Substitutions in a nanobody against a bacterial TonB-dependent receptor

Target, the receptor or possibly one domain of it: MDTTDYELWLAINGLSKHPGKEEQYNQENNGAGITVANGNNRLSIGQYQNSINRLSQYVDYLRELDLGYIKPGLAGGVVTGYGDPQPYILPNVAIGNDNYRANIRYTPEVDGVTPETWMLNFEYRLK

Starting binder, a 124-residue nanobody: QVQLVESGGGLVQAGGSLRLSCAASERFFRSFLNGWFRQAPGKEREFVAAITRRSGSTDYADSVKGRFTISRDNNKNTISLQMNSLKPEDTAVYYCAAVSISLGNGGNGDEIHWGQGTQVTVSS

Predicted structure:
């Protein structure tokens, strides 16, 4: 019995936008990660320099529905660098093919805690 | 309407102490975290200290750890920075900040609101 094949992807943190506010659309996310995927399950780890100039590290699990080249899903994870580790659950939509992937995530506004944010991240398949 | 107002800056001799205070509107006081940054002439603004709203967890730049203490007063909606053992290199304009974060796979989705700043000058 062979083991199940796994995909290996390079994840590059991308861009974000806050609706209705001046957005630093070209602001760099100075970070990267790795995703291991099997079917509709994606596990990612990575790091970036956050908005308070501290190193953030994250672990992220994404479960998707395969609707063809559009894959809606739900991501859950933990991020550090903001004091205590911070858990999250976010909707995700992926668009792509077997080698390239764009992930669109949405954070709803929670008054004073999170700004309403659209995030765009990219992944490139290594294996 | 003034949303974040720093006070308590001034001139102090090396080795001395100052306590900065930041009066925050209710909106900014309930931000995910509050912090202090500083900017010396000719330099970029740098992180000094942060405190989270819910747990009170703190973080400090290495250059100030052990000398500075950040705290919150929920009754007065203030964020304070106690600065001890001050050095001439601590001379800067100090800014209070309110930070909302975009939880998720990271990136520049965070939002920071700044105060006007207060000058701290440490003489040798």

The site spans target strands and loops. The binder's framework meets target Ile52 and Arg54, CDR2 reaches target Asp84, and CDR1 and the long CDR3 lie against target Tyr82 and the loop from Gly112 to Pro115. All structures and binding outcomes here come from computation, and none from measurement.

Numbering is sequential along each chain and follows no antibody scheme. Residues are the binder's unless marked as the target's. Each trial is compared with the parent, the best design so far, which stays in place unless a replacement is stated.

Trial 1. What does p.Asp110Pro do? Asp110, in CDR3, packs against and hydrogen-bonds to target Ser51 and Tyr82.

Result: The modelled interface deteriorates sharply, and no reliable pose emerges. Proline cannot make those side-chain bonds and may force an unsuitable bend in the loop.

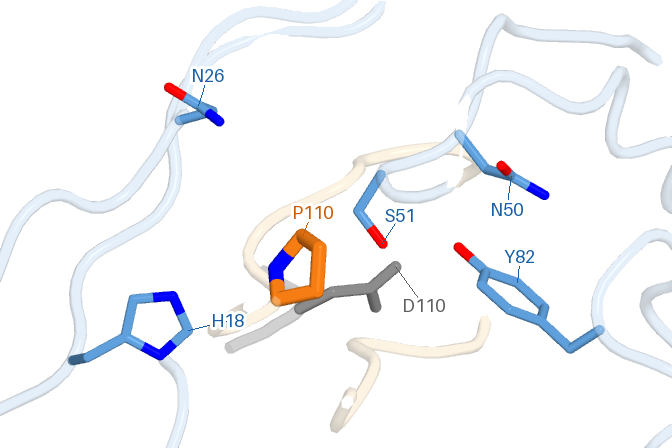
p.Asp110Pro near target Ser51 and Tyr82, with the old side chain gray, the new one orange and target residues blue. Here and below, any dashes link polar atoms that lie close in one sampled model; the text goes by what most predictions agree on, which may be fewer bonds.

Trial 2. What follows from p.Ser31Phe? Ser31, in CDR1, only grazes target Gly112.

Result: The predicted effect is neutral. The ring packs against target Gly112, but a glycine probably offers it little surface to bury.

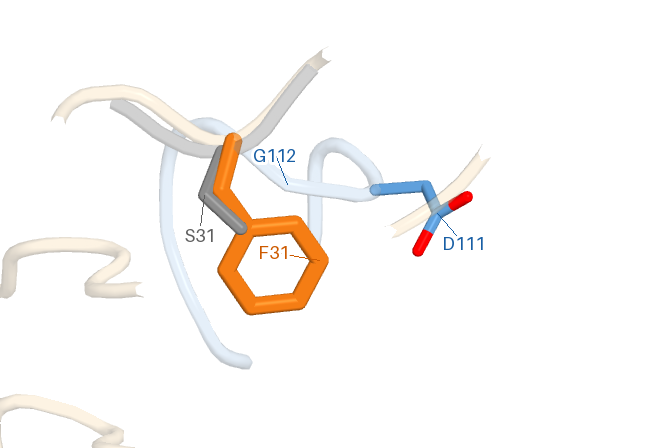
p.Ser31Phe near target Asp111 and Gly112.

Trial 3. How does p.Gly106Tyr fare? Gly106, in CDR3, is in faint contact with target Tyr48 and Asn121.

Result: The variant is level with the parent by the score. Tyrosine packs against target Tyr48, Tyr58, Met119 and Asn121 and hydrogen-bonds to target Arg105. Phe32, Ser100 and Glu111 lose some packing, which may cancel the gain.

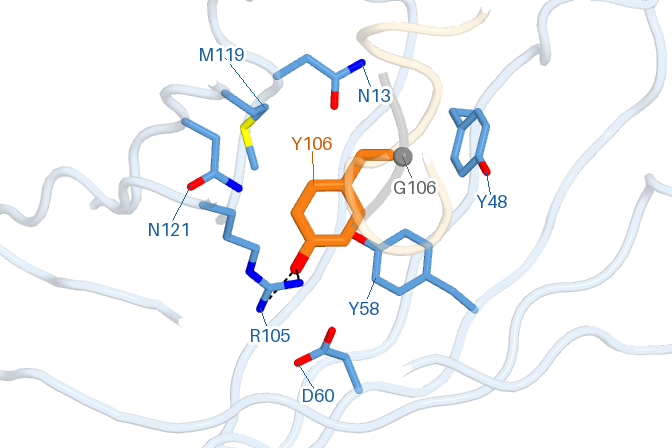
p.Gly106Tyr among target Tyr48, Tyr58, Arg105, Met119 and Asn121.

Trial 4. What happens with p.Arg53Ser? Arg53, in CDR2, just brushes target Val113.

Result: The modelled interface is essentially unchanged. Serine makes no lasting contact, and Arg30 loses its salt bridge to target Asp111, suggesting that neither arginine contributes much.

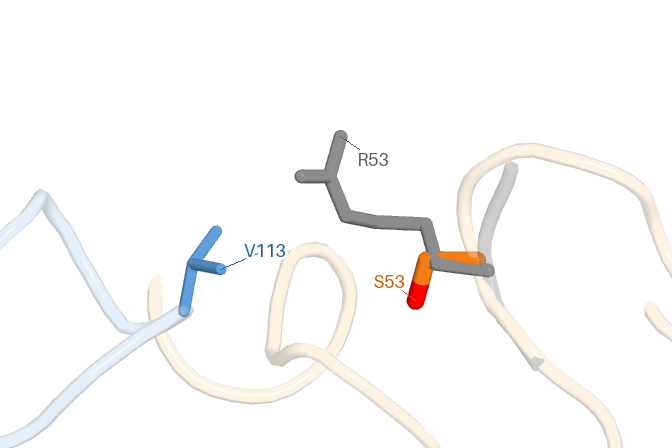
p.Arg53Ser near target Val113.

Trial 5. What does p.Ala50Glu + p.Ser100Arg + p.Asp110Ser do? Ala50, in CDR2, grazes target Ile52. Ser100, in CDR3, hydrogen-bonds to the backbone of target Gly112 and packs against target Thr114 and Pro115. Asp110 bonds to target Ser51 and Tyr82.

Result: The predicted effect is strongly negative, with no dependable pose. New charges beside the nonpolar target Ile52 and Pro115 could be costly, but the substitutions cannot be judged separately.

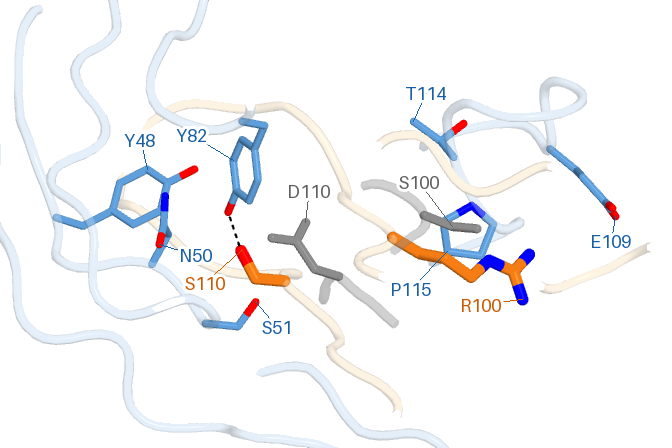
p.Asp110Ser and p.Ser100Arg near target Ser51, Tyr82, Thr114 and Pro115.

Trial 6. What comes of p.Ser31Phe + p.Ser100Leu + p.Gly106Ser? Ser31 grazes target Gly112, Ser100 lies along that same loop, and Gly106 lightly meets target Tyr48 and Asn121.

Result: The modelled interface improves, and this variant becomes the parent. Leu100 packs along target Gly112, Val113, Thr114 and Pro115, Ser106 meets target Asn13, and Phe31 hardly engages. The backbones of Gly107 and Gly109 bond to target Asn26, while Glu111 loses its salt bridge to target Lys21. Leucine plausibly suits the loop's nonpolar surface, though the gain belongs to the whole set.

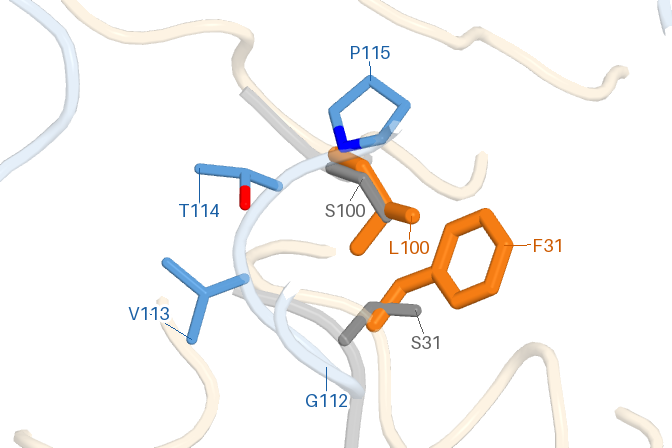
p.Ser100Leu and p.Ser31Phe beside target Gly112, Val113, Thr114 and Pro115.

Trial 7. What is the effect of p.Gly107Val? The backbone of Gly107, in CDR3, hydrogen-bonds to target Asn26.

Result: The variant is inferior by the score. Valine packs against target Gly14 and Ser16, but the original bond disappears, as do bonds from Asn108 and Gly109 to those same target residues. This stretch may need glycine's flexibility.

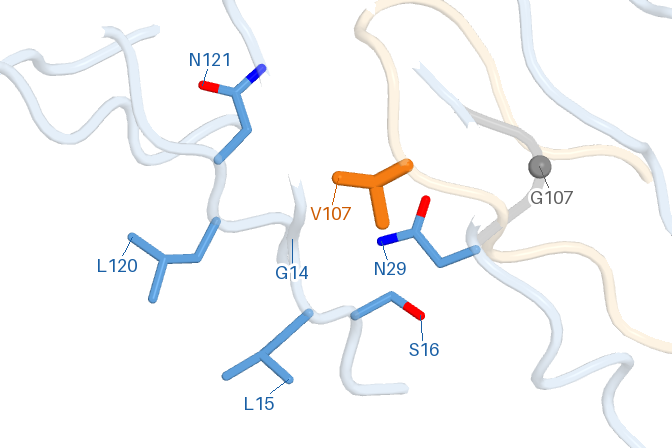
p.Gly107Val near target Gly14 and Ser16, with the old binder laid onto the new pose.

Trial 8. How does p.Asp110Trp fare? Asp110 bonds to target Ser51 and Tyr82 and now also pairs backbones with target Asn26.

Result: The predicted effect is negative. Tryptophan packs against target Tyr25 and Ser51 but makes none of those hydrogen bonds. A large ring seems a poor fit for this polar spot.

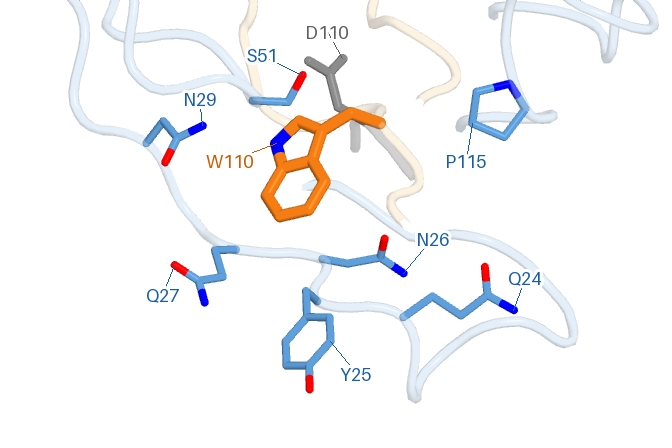
p.Asp110Trp near target Tyr25, Asn26 and Ser51.

Trial 9. What follows from p.Arg53Tyr + p.Ser55Trp + p.Leu100Gly? Arg53 grazes target Gly112, Ser55 in CDR2 hydrogen-bonds to target Asp84, and Leu100 covers target Gly112 to Pro115.

Result: The modelled interface deteriorates. Tyr53 packs against target Gly112, Trp55 meets target Asp84 without the bond, and Gly100 scarcely reaches the loop. Phe32 also loses its backbone bond to target Gly112. Lost packing and lost hydrogen bonds could both contribute.

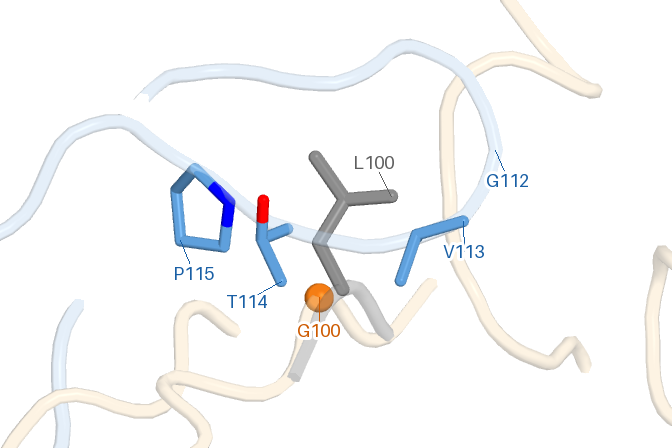
p.Leu100Gly beside target Gly112, Val113, Thr114 and Pro115.

Trial 10. What does p.Gly104Pro do? Gly104, in CDR3, sits in light contact with target Tyr48, Val79, Tyr88 and Leu90.

Result: By the score, the variant is far inferior. Proline packs against target Tyr88, Leu90 and Arg105, yet Ser102, Gly107 and Ile112 lose backbone bonds to the target. Its rigid ring probably reshapes CDR3.

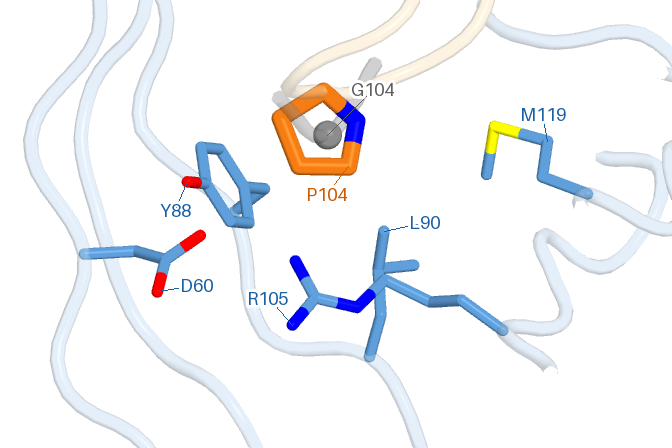
p.Gly104Pro near target Tyr88, Leu90 and Arg105.

Trial 11. What happens with p.Ile112Val? Ile112, in CDR3, pairs backbones with target Gln24 and packs against target Ser51.

Result: The prediction hardly moves. Valine keeps the backbone bond and gives up the packing, which therefore appears dispensable.

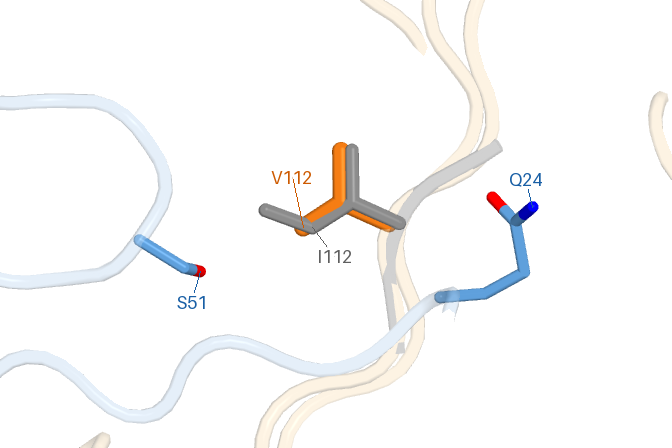
p.Ile112Val near target Gln24 and Ser51.

Trial 12. What comes of p.Ile101Leu? Ile101, in CDR3, packs against target Tyr82 and pairs backbones with target Val113.

Result: The predicted effect is negative. Leucine still meets target Tyr82, but the backbone bond goes, and Phe32 loses its hold on target Gly112 and Val113. Isoleucine's branching next to the backbone may favor the extended shape that pairing requires.

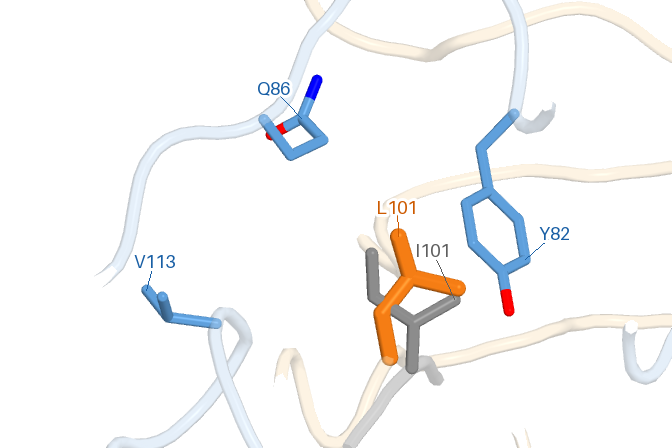
p.Ile101Leu near target Tyr82, Gln86 and Val113.

Trial 13. How does p.Asp110Ser fare alone? Asp110 hydrogen-bonds to target Asn26, Ser51 and Tyr82.

Result: The variant is superior by the score and becomes the parent. Serine keeps only the bond to target Ser51, while Ile101 gains packing against target Gln86 and Val113 and a backbone bond to target Thr114. A small, neutral side chain may keep a useful bond without the cost of burying a charge. This also suggests that serine alone does not explain trial 5, although that parent differs.

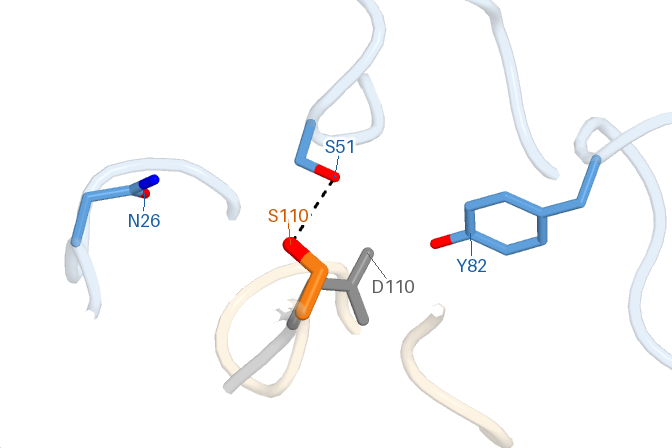
p.Asp110Ser near target Asn26, Ser51 and Tyr82.

Trial 14. What does p.Ser55Gly + p.Ser106Gly + p.Ser110Asp do? Ser55 bonds to target Asp84, Ser106 packs against target Asn13, Asn30 and Met119, and Ser110 bonds to target Ser51.

Result: The modelled interface deteriorates greatly. Gly55 loses contact, Gly106 makes only a backbone bond to target Asn13, and Asp110 regains its former bonds while Ile101 loses its new hold on target Val113 and Thr114. Reversing trial 13 probably explains part of the drop, and the glycines may add to it.

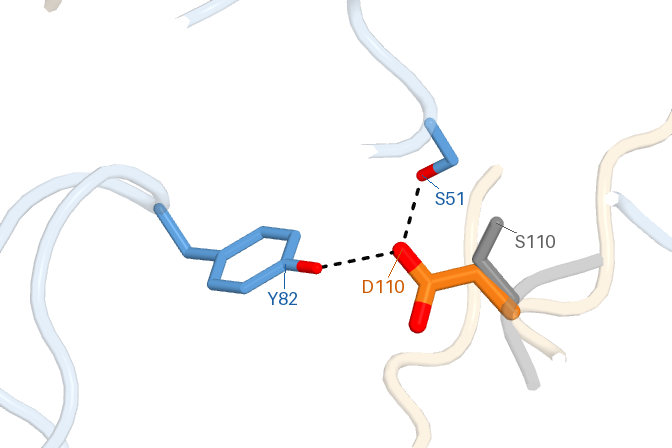
p.Ser110Asp near target Ser51 and Tyr82.

Trial 15. What follows from p.Ile101Phe? Ile101 packs against target Tyr82, Gln86 and Val113, and its backbone bonds to target Val113 and Thr114.

Result: The predicted effect is strongly negative. Phenylalanine retains only the packing against target Tyr82, and Phe32 and Leu33 lose target Val113 and Ile52, respectively. As with leucine, being hydrophobic seems insufficient without isoleucine's shape.

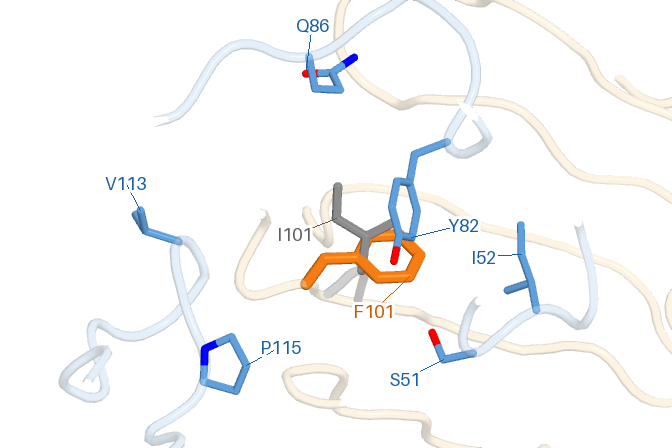
p.Ile101Phe near target Ile52, Tyr82, Gln86 and Val113.

Trial 16. What happens with p.Ser55Gly + p.Leu100Asp + p.Ser106Phe? Ser55 bonds to target Asp84, Leu100 covers target Gly112 to Pro115, and Ser106 meets target Asn13, Asn30 and Met119.

Result: The variant is much inferior by the score, and its pose is uncertain. A removed hydroxyl, a charge against a nonpolar surface and added bulk are all possible causes.

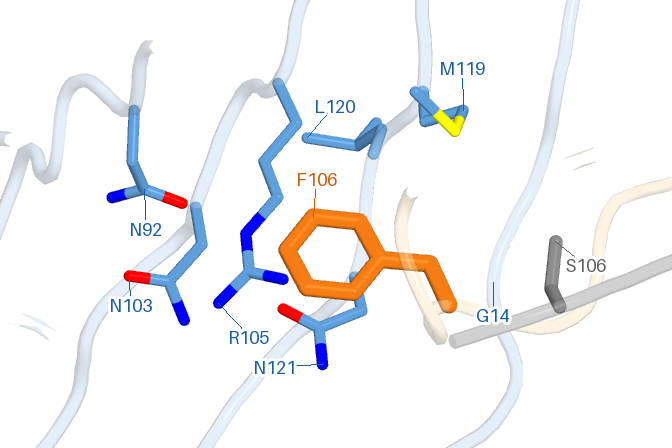
p.Ser106Phe near target Arg105, Met119 and Asn121.

Trial 17. What is the effect of p.Ser106Trp? Ser106 rests against target Asn13, Asn30 and Met119.

Result: The modelled interface deteriorates markedly. Tryptophan packs widely, including against target Tyr58, Arg105, Met119 and Asn121, but Phe32 and Leu33 lose contacts. It may lever the binder out of position. Tyrosine is neutral in trial 3, so tolerance of a ring probably depends on its size and on the parent.

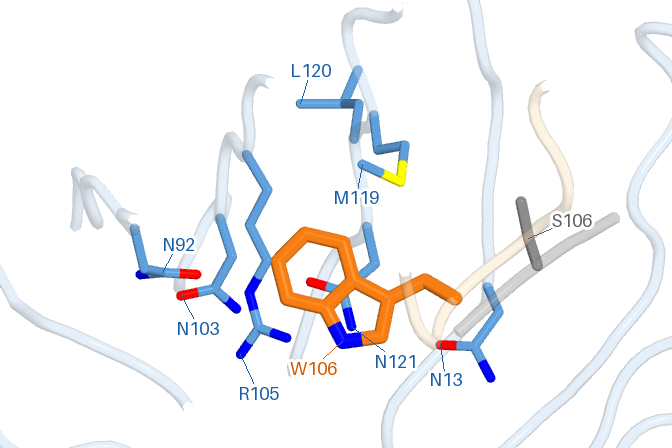
p.Ser106Trp near target Asn13, Arg105, Met119 and Asn121.

Trial 18. What comes of p.Leu33Ala + p.Ile101Tyr + p.Gly107Asn? Leu33, in CDR1, packs against target Ile52. Ile101 holds target Tyr82, Gln86, Val113 and Thr114, and Gly107 pairs backbones with target Asn29.

Result: The predicted effect is heavily negative, and no trustworthy pose is found. This agrees with earlier losses at positions 101 and 107, though no individual cause is isolated.

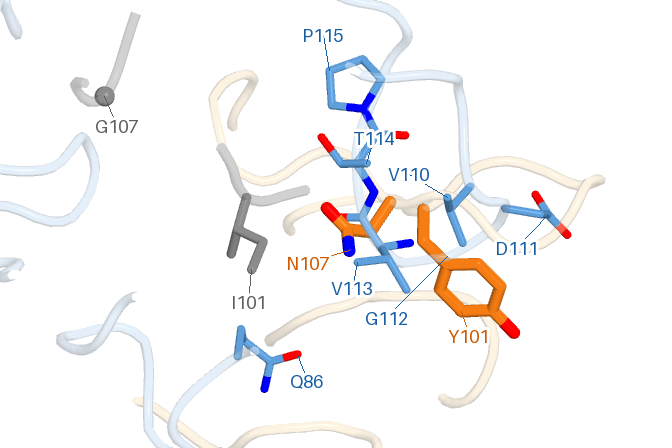
p.Ile101Tyr and p.Gly107Asn near target Gln86, Val113 and Thr114, with the variant laid onto the earlier design's pose.

The best design comes from trial 13 and carries p.Ser31Phe + p.Ser100Leu + p.Gly106Ser + p.Asp110Ser. It is far superior to the start by the score, and its interface is predicted with confidence.

Its sequence: QVQLVESGGGLVQAGGSLRLSCAASERFFRFFLNGWFRQAPGKEREFVAAITRRSGSTDYADSVKGRFTISRDNNKNTISLQMNSLKPEDTAVYYCAAVLISLGNSGNGSEIHWGQGTQVTVSS

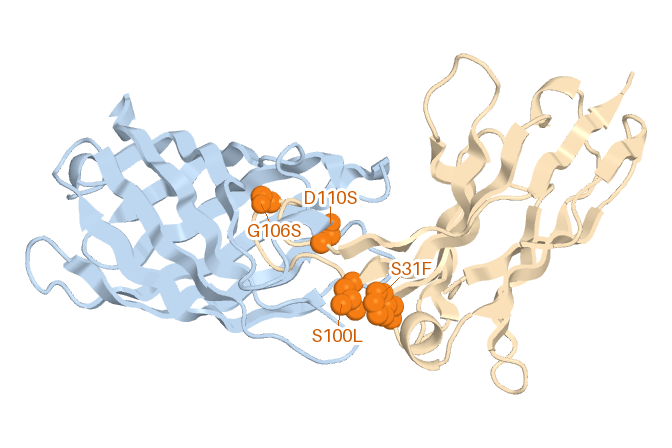
The whole final complex, with the target pale blue, the binder pale orange and side chains that differ from the start as orange spheres.

The predictions favor a binder that grips the target's Gly112 to Pro115 loop through backbone bonds and closely fitted nonpolar side chains. Ile101 has the clearest support, with Phe32 and Leu100 alongside it, although leucine's benefit is seen only in combination. They also favor a small, neutral hydrogen-bonding residue at 110 facing target Ser51, glycine at 104 and 107, and probably serine at 106.

In the final model, Leu33, Phe37, Phe47 and Val99 surround target Ile52, Asp59 forms a salt bridge with target Arg54, Ser55 and Ser57 bond to target Asp84, and Asn108 bonds around target Glu28 to Asn30. None of these positions is tested alone. Positions 31, 53 and 112 tolerate the single substitutions tried.

The predictions argue against proline at 104 or 110, tryptophan at 106 or 110, valine at 107, leucine or aromatic rings at 101 and, less certainly, charge at 100. Extra packing tends not to pay when it comes at the expense of backbone hydrogen bonds.